# Nanobody mutations against a Bacillota polyvalent protein-associated domain

The nanobody covers a largely acidic, helical surface, together with neighbouring loops, some strand residues and a small hydrophobic patch. The target is a large polyvalent protein-associated domain-containing protein from Bacillota, or possibly one domain of it.

Target sequence: MLTHEKVLKVFGPYLDADPDYEVVKTSRGYTLLAWNNRREEWFSAEFCKTPEDLRDALLDAYVNYLEYVVTDEDRDPTKPEMREIQKKRQAMYAECMKEGL

Starting nanobody (VHH, 126 residues): EVQLLESGGGLVQPGGSLRLSCAASGFIFDLYAMSWVRQAPGKGPEWVSGIMAASGSAYYADSVQGRFTISRDNSKNTLYLQMNSLRAEDTAVYYCARVRRFGRGIIFSLDGVGSRGQGTLVTVSS

Here is the predicted structure of the unmutated complex.
């Protein structure tokens, strides 16, 4: 059964590497915050009621990060790069869905 | 090459409904946030709605909130816009757009509009 804590463990290395996204825990649950570097402000707060909500929100953030890493914002990714990003996204999804925790 | 093809526009009476579709190809659709943008005759473009790739979180301009519903079917590489309670001021060419990254974030606004299609005309008139 997926938990928010398992999702955070799986995405931990990504969250350590990407300063533009933070997950905060409040009395209401988990929220994903996004930082806009151009405007120098927080621009998004996505409430992640279920572990699946958090998983999917972090998958979107992770894909954005992967594209940034390979393209340095200068271009679109190539077809092989998109396929590699897709593989990494699917691997992260699969890690969340492994049984045992 | 990114290709986006909008369809479903037409003439409709005020209070009516239309559903727009956008067929996407040339990129891995389920990796990208998508948006609808519109441009009324003689006016500048206006961001209408956006949707995240995996979470499906949906966002709307104030002018359409509560009347329009954005959705996507990643298995069919298709983006949709359900437009209800249409008004004369909704008359515009509607464009499907892939959202571009800004810095390391996604911005749902005109600034975040990347590749877009050729558009489909919606006319709301008595």
């Amino acid at each position: 059964m997926l938990t928010h804590e398992k999702v955070l463990k799986v995405f931990g290395p990504y969250l350590d590497a990407d300063p533009d996204y933070e997950v905060v825990k409040t009395s209401r649950g988990y929220t994903l915050l996004a930082w806009n570097n151009r405007r120098e402000e927080w621009f998004s707060a996505e409430f992640c009621k279920t572990p699946e909500d958090l998983r999917d929100a972090l998958l979107d953030a992770y894909v954005n990060y992967l594209e940034y890493v390979v393209t340095d914002e200068d271009r679109d990714p190539t077809k092989p790069e998109m396929r590699e990003i897709q593989k990494k996204r699917q691997a992260m999804y699969a890690e969340c869905m492994k049984e045992g925790l | 090459e990114v290709q986006l093809l909008e369809s479903g526009g037409g003439l409709v009476q005020p209070g009516g409904s239309l559903r727009l579709s956008c067929a996407a190809s040339g990129f891995i659709f389920d990796l990208y946030a998508m948006s609808w943008v519109r441009q009324a005759p003689g006016k500048g473009p206006e961001w209408v709605s956006g949707i995240m790739a995996a979470s499906g979180s949906a966002y709307y301009a104030d002018s359409v909130q509560g009347r329009f519903t954005i959705s996507r079917d990643n298995s069919k590489n298709t983006l949709y816009l359900q437009m209800n309670s249409l008004r004369a001021e909704d008359t515009a060419v509607y464009y499907c757009a892939r959202v571009r990254r800004f810095g390391r974030g996604i911005i749902f606004s005109l600034d975040g509009v990347g590749s877009r299609g050729q558009g489909t005309l919606v006319t709301v008139s008595s």

All structures, and the binding effects judged from them, are computed rather than measured. Numbering is sequential along each chain, without an antibody scheme.

At the start, the binder's CDR1 rests against target Val63, Met82 and Gln86, while CDR2 hydrogen-bonds to target Glu46 and Asp60. Three CDR3 arginines form salt bridges: Arg98 with target Asp76, Arg101 with target Glu67, and Arg104 with target Asp18 and Asp20. Each round mutates the best design so far, called the baseline.

## Round 1: D30H, M52R and A54R

There is reason to expect that D30H, M52R and A54R together make binding much weaker. In the baseline, CDR2 Met52 and Ala54 lie against target Asp60 and Asp56, while CDR1 Asp30 makes little contact. The variant cannot be placed reliably, so contacts offer no explanation. The arginines may be too bulky despite their complementary charge, but no mutation can be singled out, and none is kept.

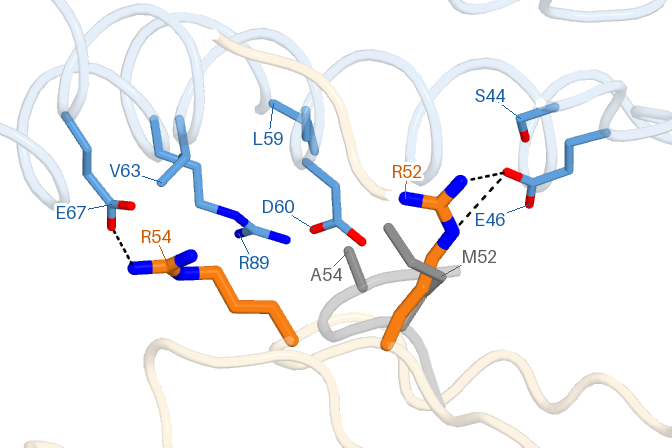
A54R and M52R near target Glu46, Asp60 and Val63, with old side chains gray, new ones orange and target residues blue. Dashes in these pictures mark polar contacts in a single prediction; a bond that most other predictions lack is treated as absent in the text.

## Round 2: G103L

With G103L, the predicted interface is likely as good as the baseline's. This CDR3 position trades a backbone hydrogen bond to target Glu73 for packing against target Arg38. Binder Arg104 gains contacts while binder Tyr32 loses target Glu67, so the changes may cancel. The baseline stands.

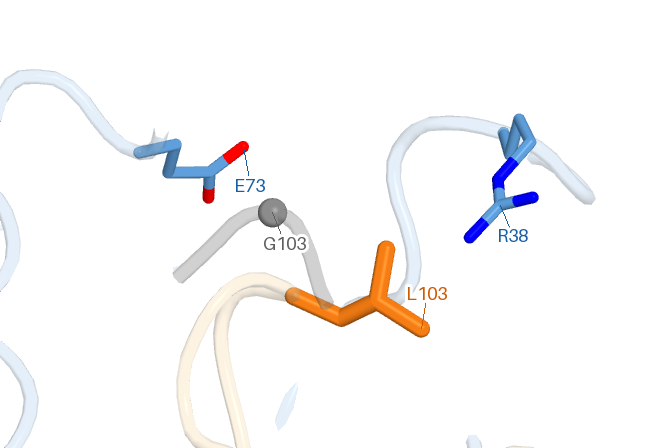
G103L with target Arg38 and Glu73.

## Round 3: S55H, S57Y and R101S

The model suggests that S55H, S57Y and R101S leave affinity about where it was. In CDR2, His55 exchanges serine's side-chain hydrogen bonds to target Glu46 and Asp60 for one to target Asp53. Binder Tyr57 leans on target Glu46 and bonds to the backbone of Phe47. In CDR3, Ser101 gives up the salt bridge to target Glu67 and bonds to Asn64. The new contacts appear only to replace the old, and the mutations are dropped.

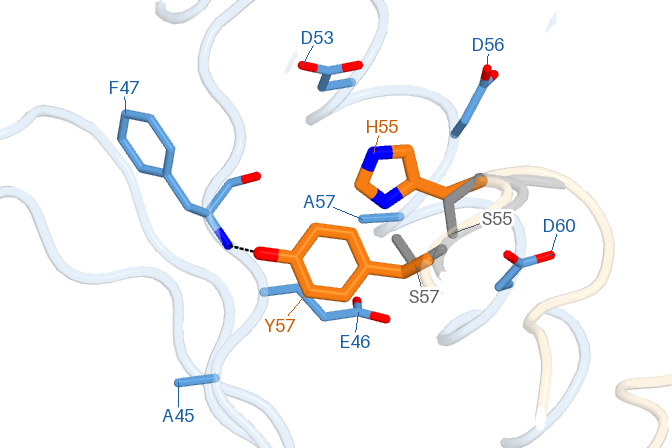
S55H and S57Y with target Glu46, Phe47, Asp53 and Asp60.

## Round 4: R101N, G103L and I107Q

The variant with R101N, G103L and I107Q is predicted to bind more tightly than the baseline. Binder Asn101 replaces the salt bridge to target Glu67 with a hydrogen bond, and its backbone bonds to target Asn64. Binder Leu103 loses glycine's bond to target Glu73, and Gln107 brushes a surface that isoleucine did not steadily reach.

Nearby, binder Phe102 settles against target Glu67 and Arg75, while binder Tyr32 loses Glu67. A reseated CDR3 may explain the gain, though no single mutation can be credited. All three enter the baseline.

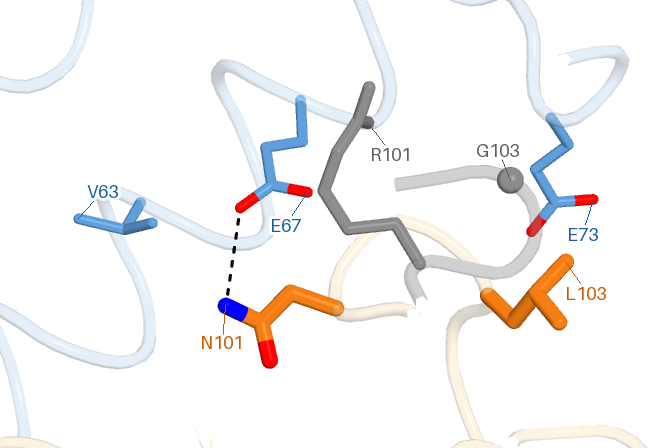
R101N and G103L with target Val63, Glu67 and Glu73, the old binder laid onto the new pose.

## Round 5: D30E, N101D and R104N

Compared with the baseline, D30E, N101D and R104N produce looser predicted binding. Binder Glu30 gains a hydrogen bond to target Gln86, but binder Asp101 holds no steady contact, and Asn104 loses the salt bridges to target Asp18 and Asp20. The pose shifts. Adding negative charge and removing positive charge probably suits this acidic surface poorly. The mutations are discarded.

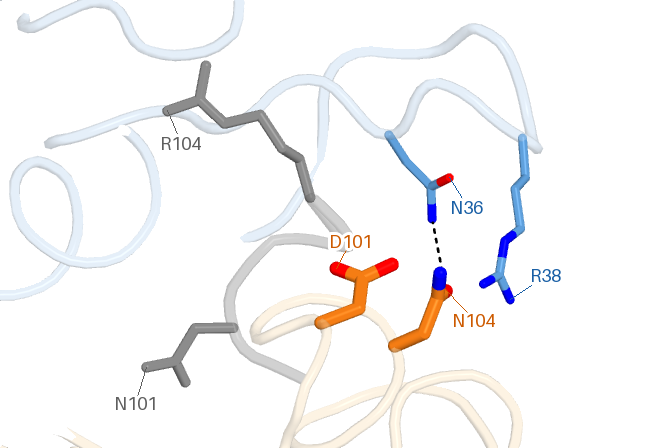
R104N and N101D with target Asn36 and Arg38, the old binder laid onto the new pose.

## Round 6: M52Q

M52Q can be expected to make binding neither stronger nor weaker. Glutamine lies against target Asp60 as methionine does, suggesting that a flexible, uncharged side chain of similar length serves equally at this CDR2 position. Binder Asn101 and Arg104 lose hydrogen bonds to target Asn64 at no evident cost. Methionine stays.

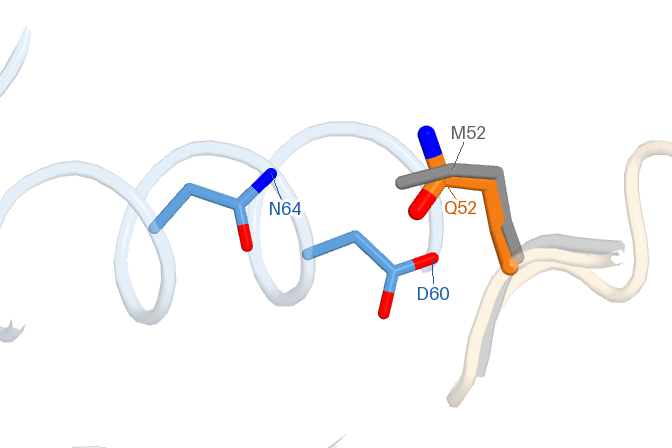
M52Q with target Asp60 and Asn64.

## Round 7: I106E

The computed interface for I106E is likely on a par with the baseline's. In CDR3, Ile106 only grazes the target, whereas glutamate hydrogen-bonds to target Asn36 and forms a salt bridge with Arg39. Binder Gly105 loses its backbone bond to that asparagine, which may offset the gain. The baseline is unchanged.

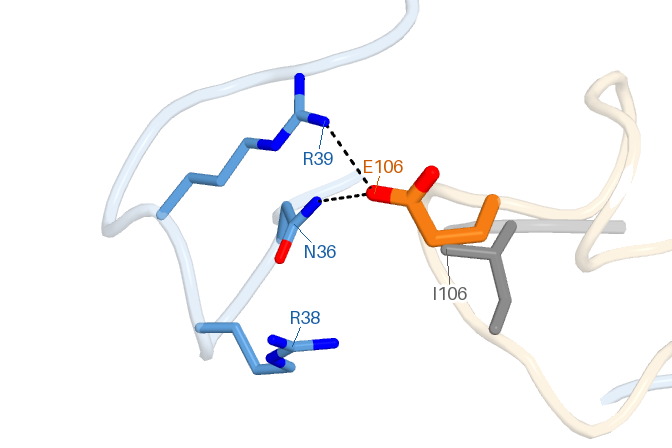
I106E with target Asn36, Arg38 and Arg39.

## Round 8: G105H

Modelling suggests that G105H leaves affinity essentially unchanged. Histidine packs against target Asn36 and Phe43 in place of glycine's backbone bond to Asn36. There seems to be room for a ring beside these strands but no net benefit, and glycine stays.

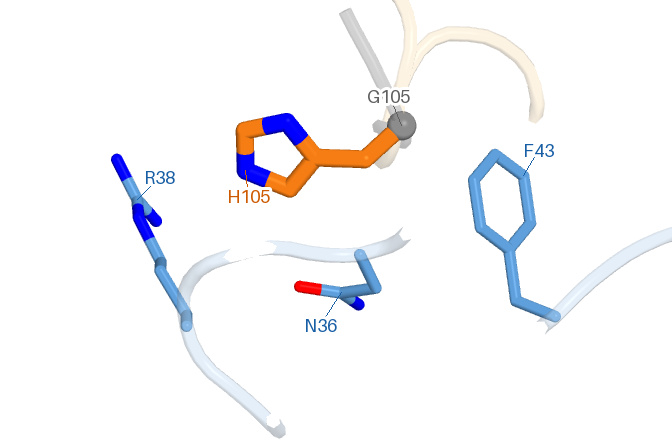
G105H with target Asn36, Arg38 and Phe43.

## Round 9: Y59F, R100K and F102H

The variant with Y59F, R100K and F102H is predicted to bind about as tightly as the baseline. Binder Phe59 lacks the hydroxyl that bonds to target Ser44, and binder Lys100, like arginine, hardly reaches target Asp76. Binder His102 retains most of phenylalanine's packing and swaps a backbone bond to target Glu67 for a bond to the backbone of Arg75. None is carried forward.

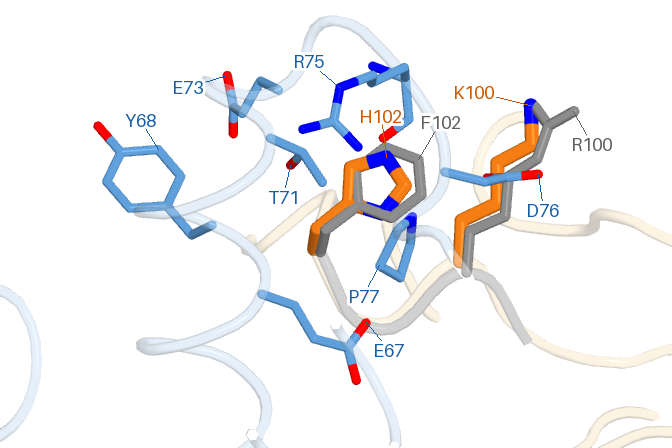
F102H and R100K with target Glu67, Glu73, Arg75 and Asp76.

## Round 10: A53R

Against the baseline, A53R produces much looser modelled binding. In CDR2, Ala53 sits just within reach of target Asp60. Arginine adds a salt bridge there and a hydrogen bond to target Asn64, while binder Asn101 and Arg104 lose their bonds to that asparagine.

M52Q loses the same bonds without penalty, so the contacts do not explain the drop. Crowding or the cost of burying a large charged group is possible. Alanine stays.

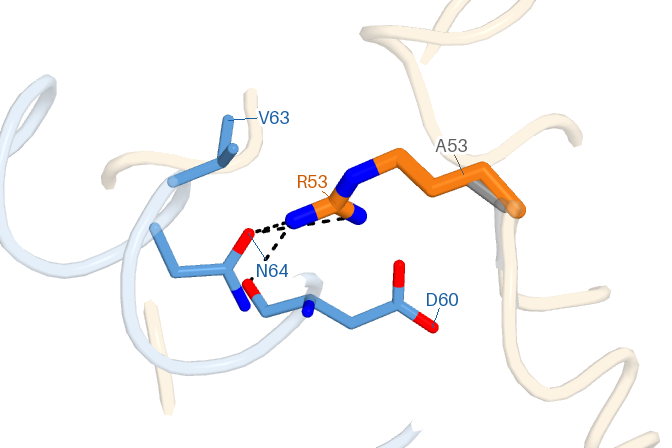
A53R with target Asp60, Val63 and Asn64.

## Round 11: Q107Y

There is reason to expect that Q107Y neither strengthens nor weakens binding. Binder Gln107 skims target Tyr21, Phe43 and Asn64, whereas tyrosine both packs against Asn64 and hydrogen-bonds to it. The contacts do not show why this brings no advantage. Glutamine is retained.

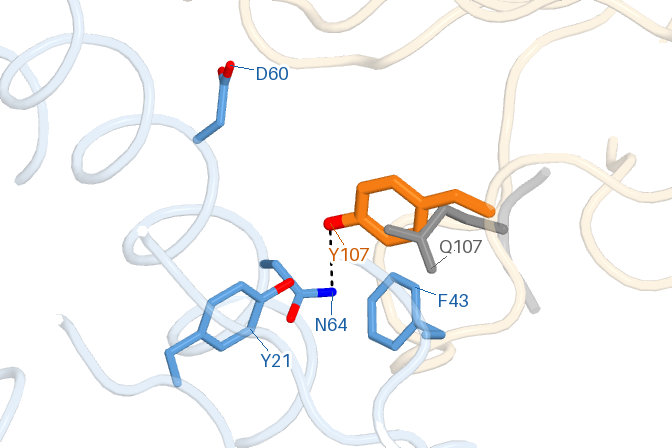
Q107Y with target Tyr21, Phe43 and Asn64.

## Round 12: Y59S, N101K and F102Q

With Y59S, N101K and F102Q, the predicted interface is likely worse than the baseline's. Binder Ser59 no longer reaches target Ser44, and binder Lys101 lies along the helix without asparagine's hydrogen bond to target Glu67. Binder Gln102 bonds to the backbone of target Arg75 but loses the ring's broad packing. Any of these losses could contribute, and the set is dropped.

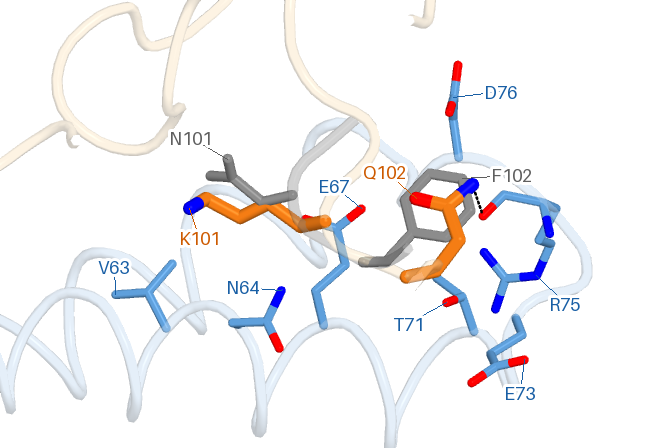
F102Q and N101K with target Asn64, Glu67 and Arg75.

## Round 13: F102N

The model suggests that F102N raises affinity. Binder Phe102 spreads across target Glu67, Glu73, Arg75 and Asp76. Asparagine still packs against both glutamates and hydrogen-bonds to target Thr71 and the backbone of Arg75, while binder Arg100 gains a bond to the backbone of target Glu73. A short amide plausibly fits this polar junction of helix and loop better than a nonpolar ring. F102N joins the baseline.

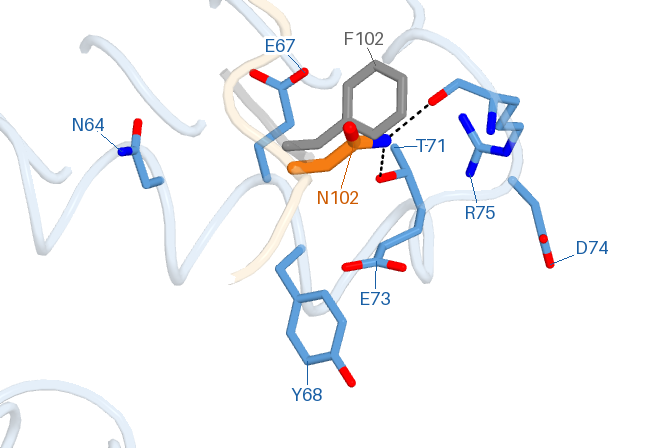
F102N with target Glu67, Thr71, Glu73 and Arg75.

## Round 14: R104V

The R104V variant is predicted to bind less tightly than the baseline. Valine touches target Asp20 and Tyr21 but loses arginine's salt bridges to Asp18 and Asp20, its packing against Tyr68 and its backbone bond to Glu73. This single mutation suggests that the acidic loop favors a long, positive side chain. Arginine stays.

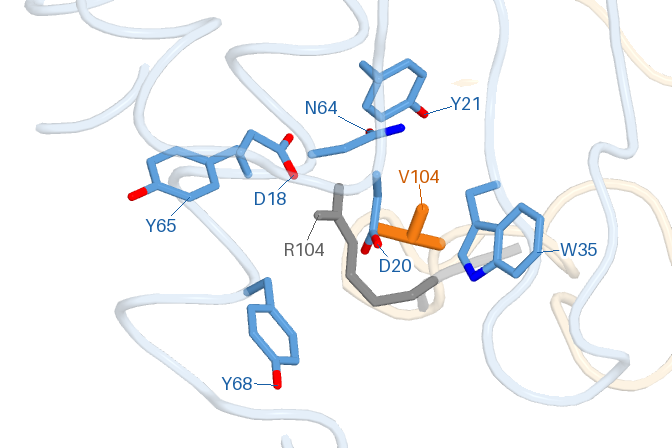
R104V with target Asp18, Asp20, Tyr21 and Tyr68.

## Round 15: N101R, N102Y and G105I

Relative to the baseline, N101R, N102Y and G105I give looser computed binding. Binder Arg101 restores the salt bridge to target Glu67, and binder Ile105 gains packing against target Tyr21, Ala34, Asn36 and Phe43. However, binder Tyr102 loses the hydrogen bonds to target Thr71 and Arg75 and makes almost no contact. That loss may outweigh the gains, although this round does not isolate it. None is kept.

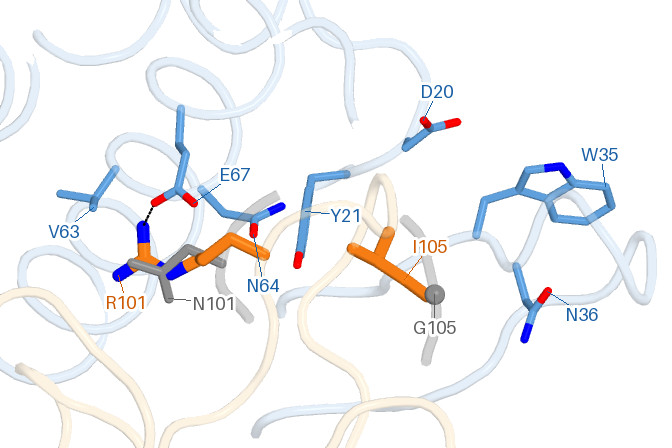
N101R and G105I with target Tyr21, Asn36, Asn64 and Glu67.

## Round 16: I106E

On this baseline, there is reason to expect that I106E makes binding stronger. Isoleucine only brushes target Arg38, whereas glutamate rests against target Phe43, without the salt bridge of round 7. Binder Gln107 gains a hydrogen bond to target Asn64, and binder Phe27 and Arg104 gain packing.

The baselines of the two rounds differ only by F102N, so the benefit seems to depend on how the rest of CDR3 sits. I106E is carried forward.

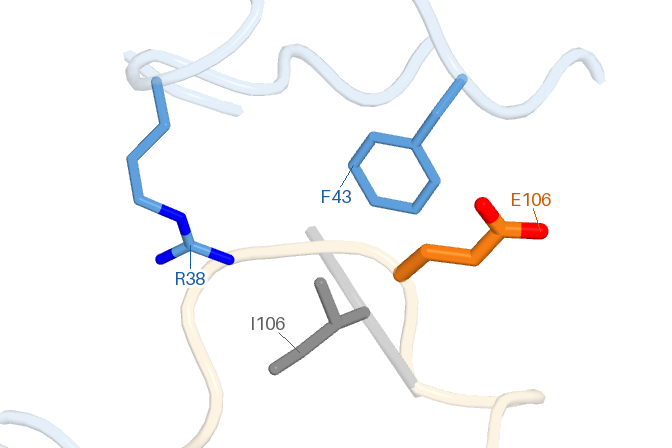
I106E with target Arg38 and Phe43.

## Round 17: L103D

The modelled interface for L103D is likely worse than the baseline's. Leucine makes only glancing contact with target Glu73. Aspartate forms a salt bridge with target Arg38 but brings its negative charge close to Glu73, and binder Arg100 loses its bond to that residue's backbone. Repulsion probably outweighs the new pairing, and leucine stays.

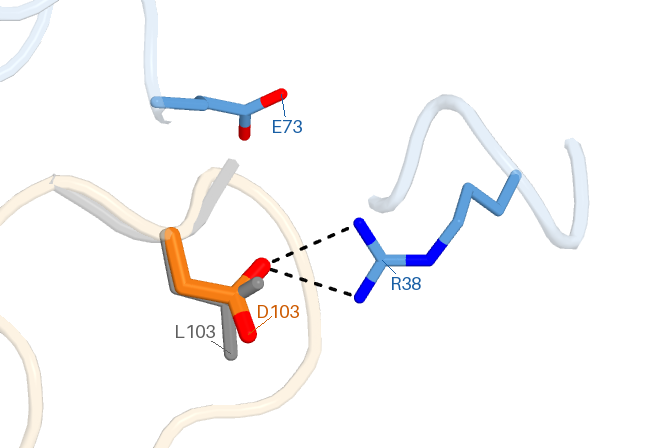
L103D with target Arg38 and Glu73.

## Round 18: S55T

The model suggests that S55T leaves affinity where it was. Threonine keeps the backbone bond to target Asp60 and packs against target Asp56 and Ala57, but loses serine's side-chain bonds to Glu46 and Asp60. Added packing may compensate, or those bonds may contribute little. Serine stays.

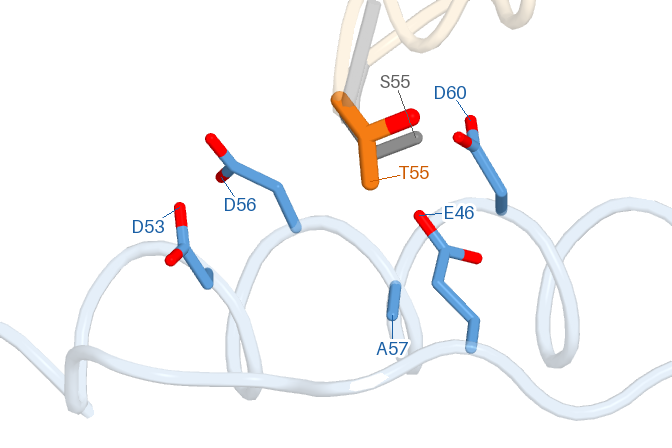
S55T with target Glu46, Asp56, Ala57 and Asp60.

## The design with R101N, F102N, G103L, I106E and I107Q

The best design is the baseline from round 16, whose five mutations all lie in CDR3. It is predicted to bind far better than the starting nanobody, and its interface is modelled with confidence.

Final sequence: EVQLLESGGGLVQPGGSLRLSCAASGFIFDLYAMSWVRQAPGKGPEWVSGIMAASGSAYYADSVQGRFTISRDNSKNTLYLQMNSLRAEDTAVYYCARVRNNLRGEQFSLDGVGSRGQGTLVTVSS

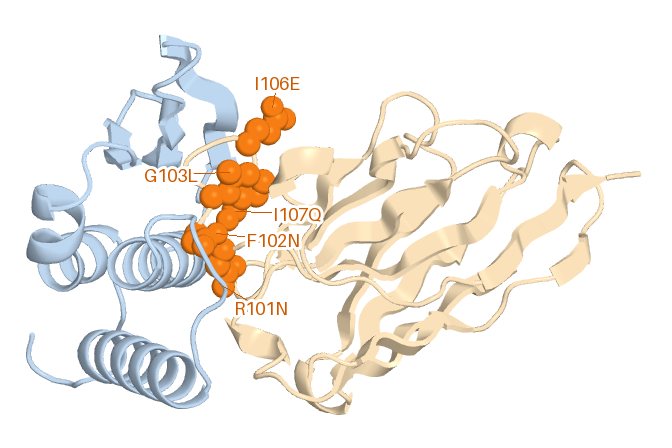
The whole final complex, with the target pale blue, the binder pale orange and side chains that differ from the start as orange spheres.

## What this target wants from a binder

The predictions favor a CDR3 that combines short amides with well-placed arginines. The clearest evidence is for binder Asn102, which bonds to target Thr71 and the Arg75 backbone, and binder Arg104, which bridges target Asp18 and Asp20. Binder Asn101 and Gln107 bond to target Glu67 and Asn64 respectively, though their separate contributions are unknown. Binder Glu106 helps with Asn102 present and is neutral with Phe102.

Other modelled contacts come from positions that are never varied. Binder Phe27, Ile28, Leu31 and Tyr32 supply hydrophobic and aromatic packing around target Val63, Met82 and Gln86, and binder Arg98 pairs with target Asp76. CDR2 meets target Glu46, Asp56 and Asp60 through small residues, and tolerates glutamine at binder position 52 and threonine at 55.

The predictions disfavor arginine at binder position 53, aspartate at 103 and loss of arginine at 104. Arginines at 52 and 54, aspartate at 101 and tyrosine at 102 are also suspect, but appear only in combinations. Even on this acidic surface, an added salt bridge does not reliably improve predicted binding, so each charge is best judged by the room available and the charges beside it.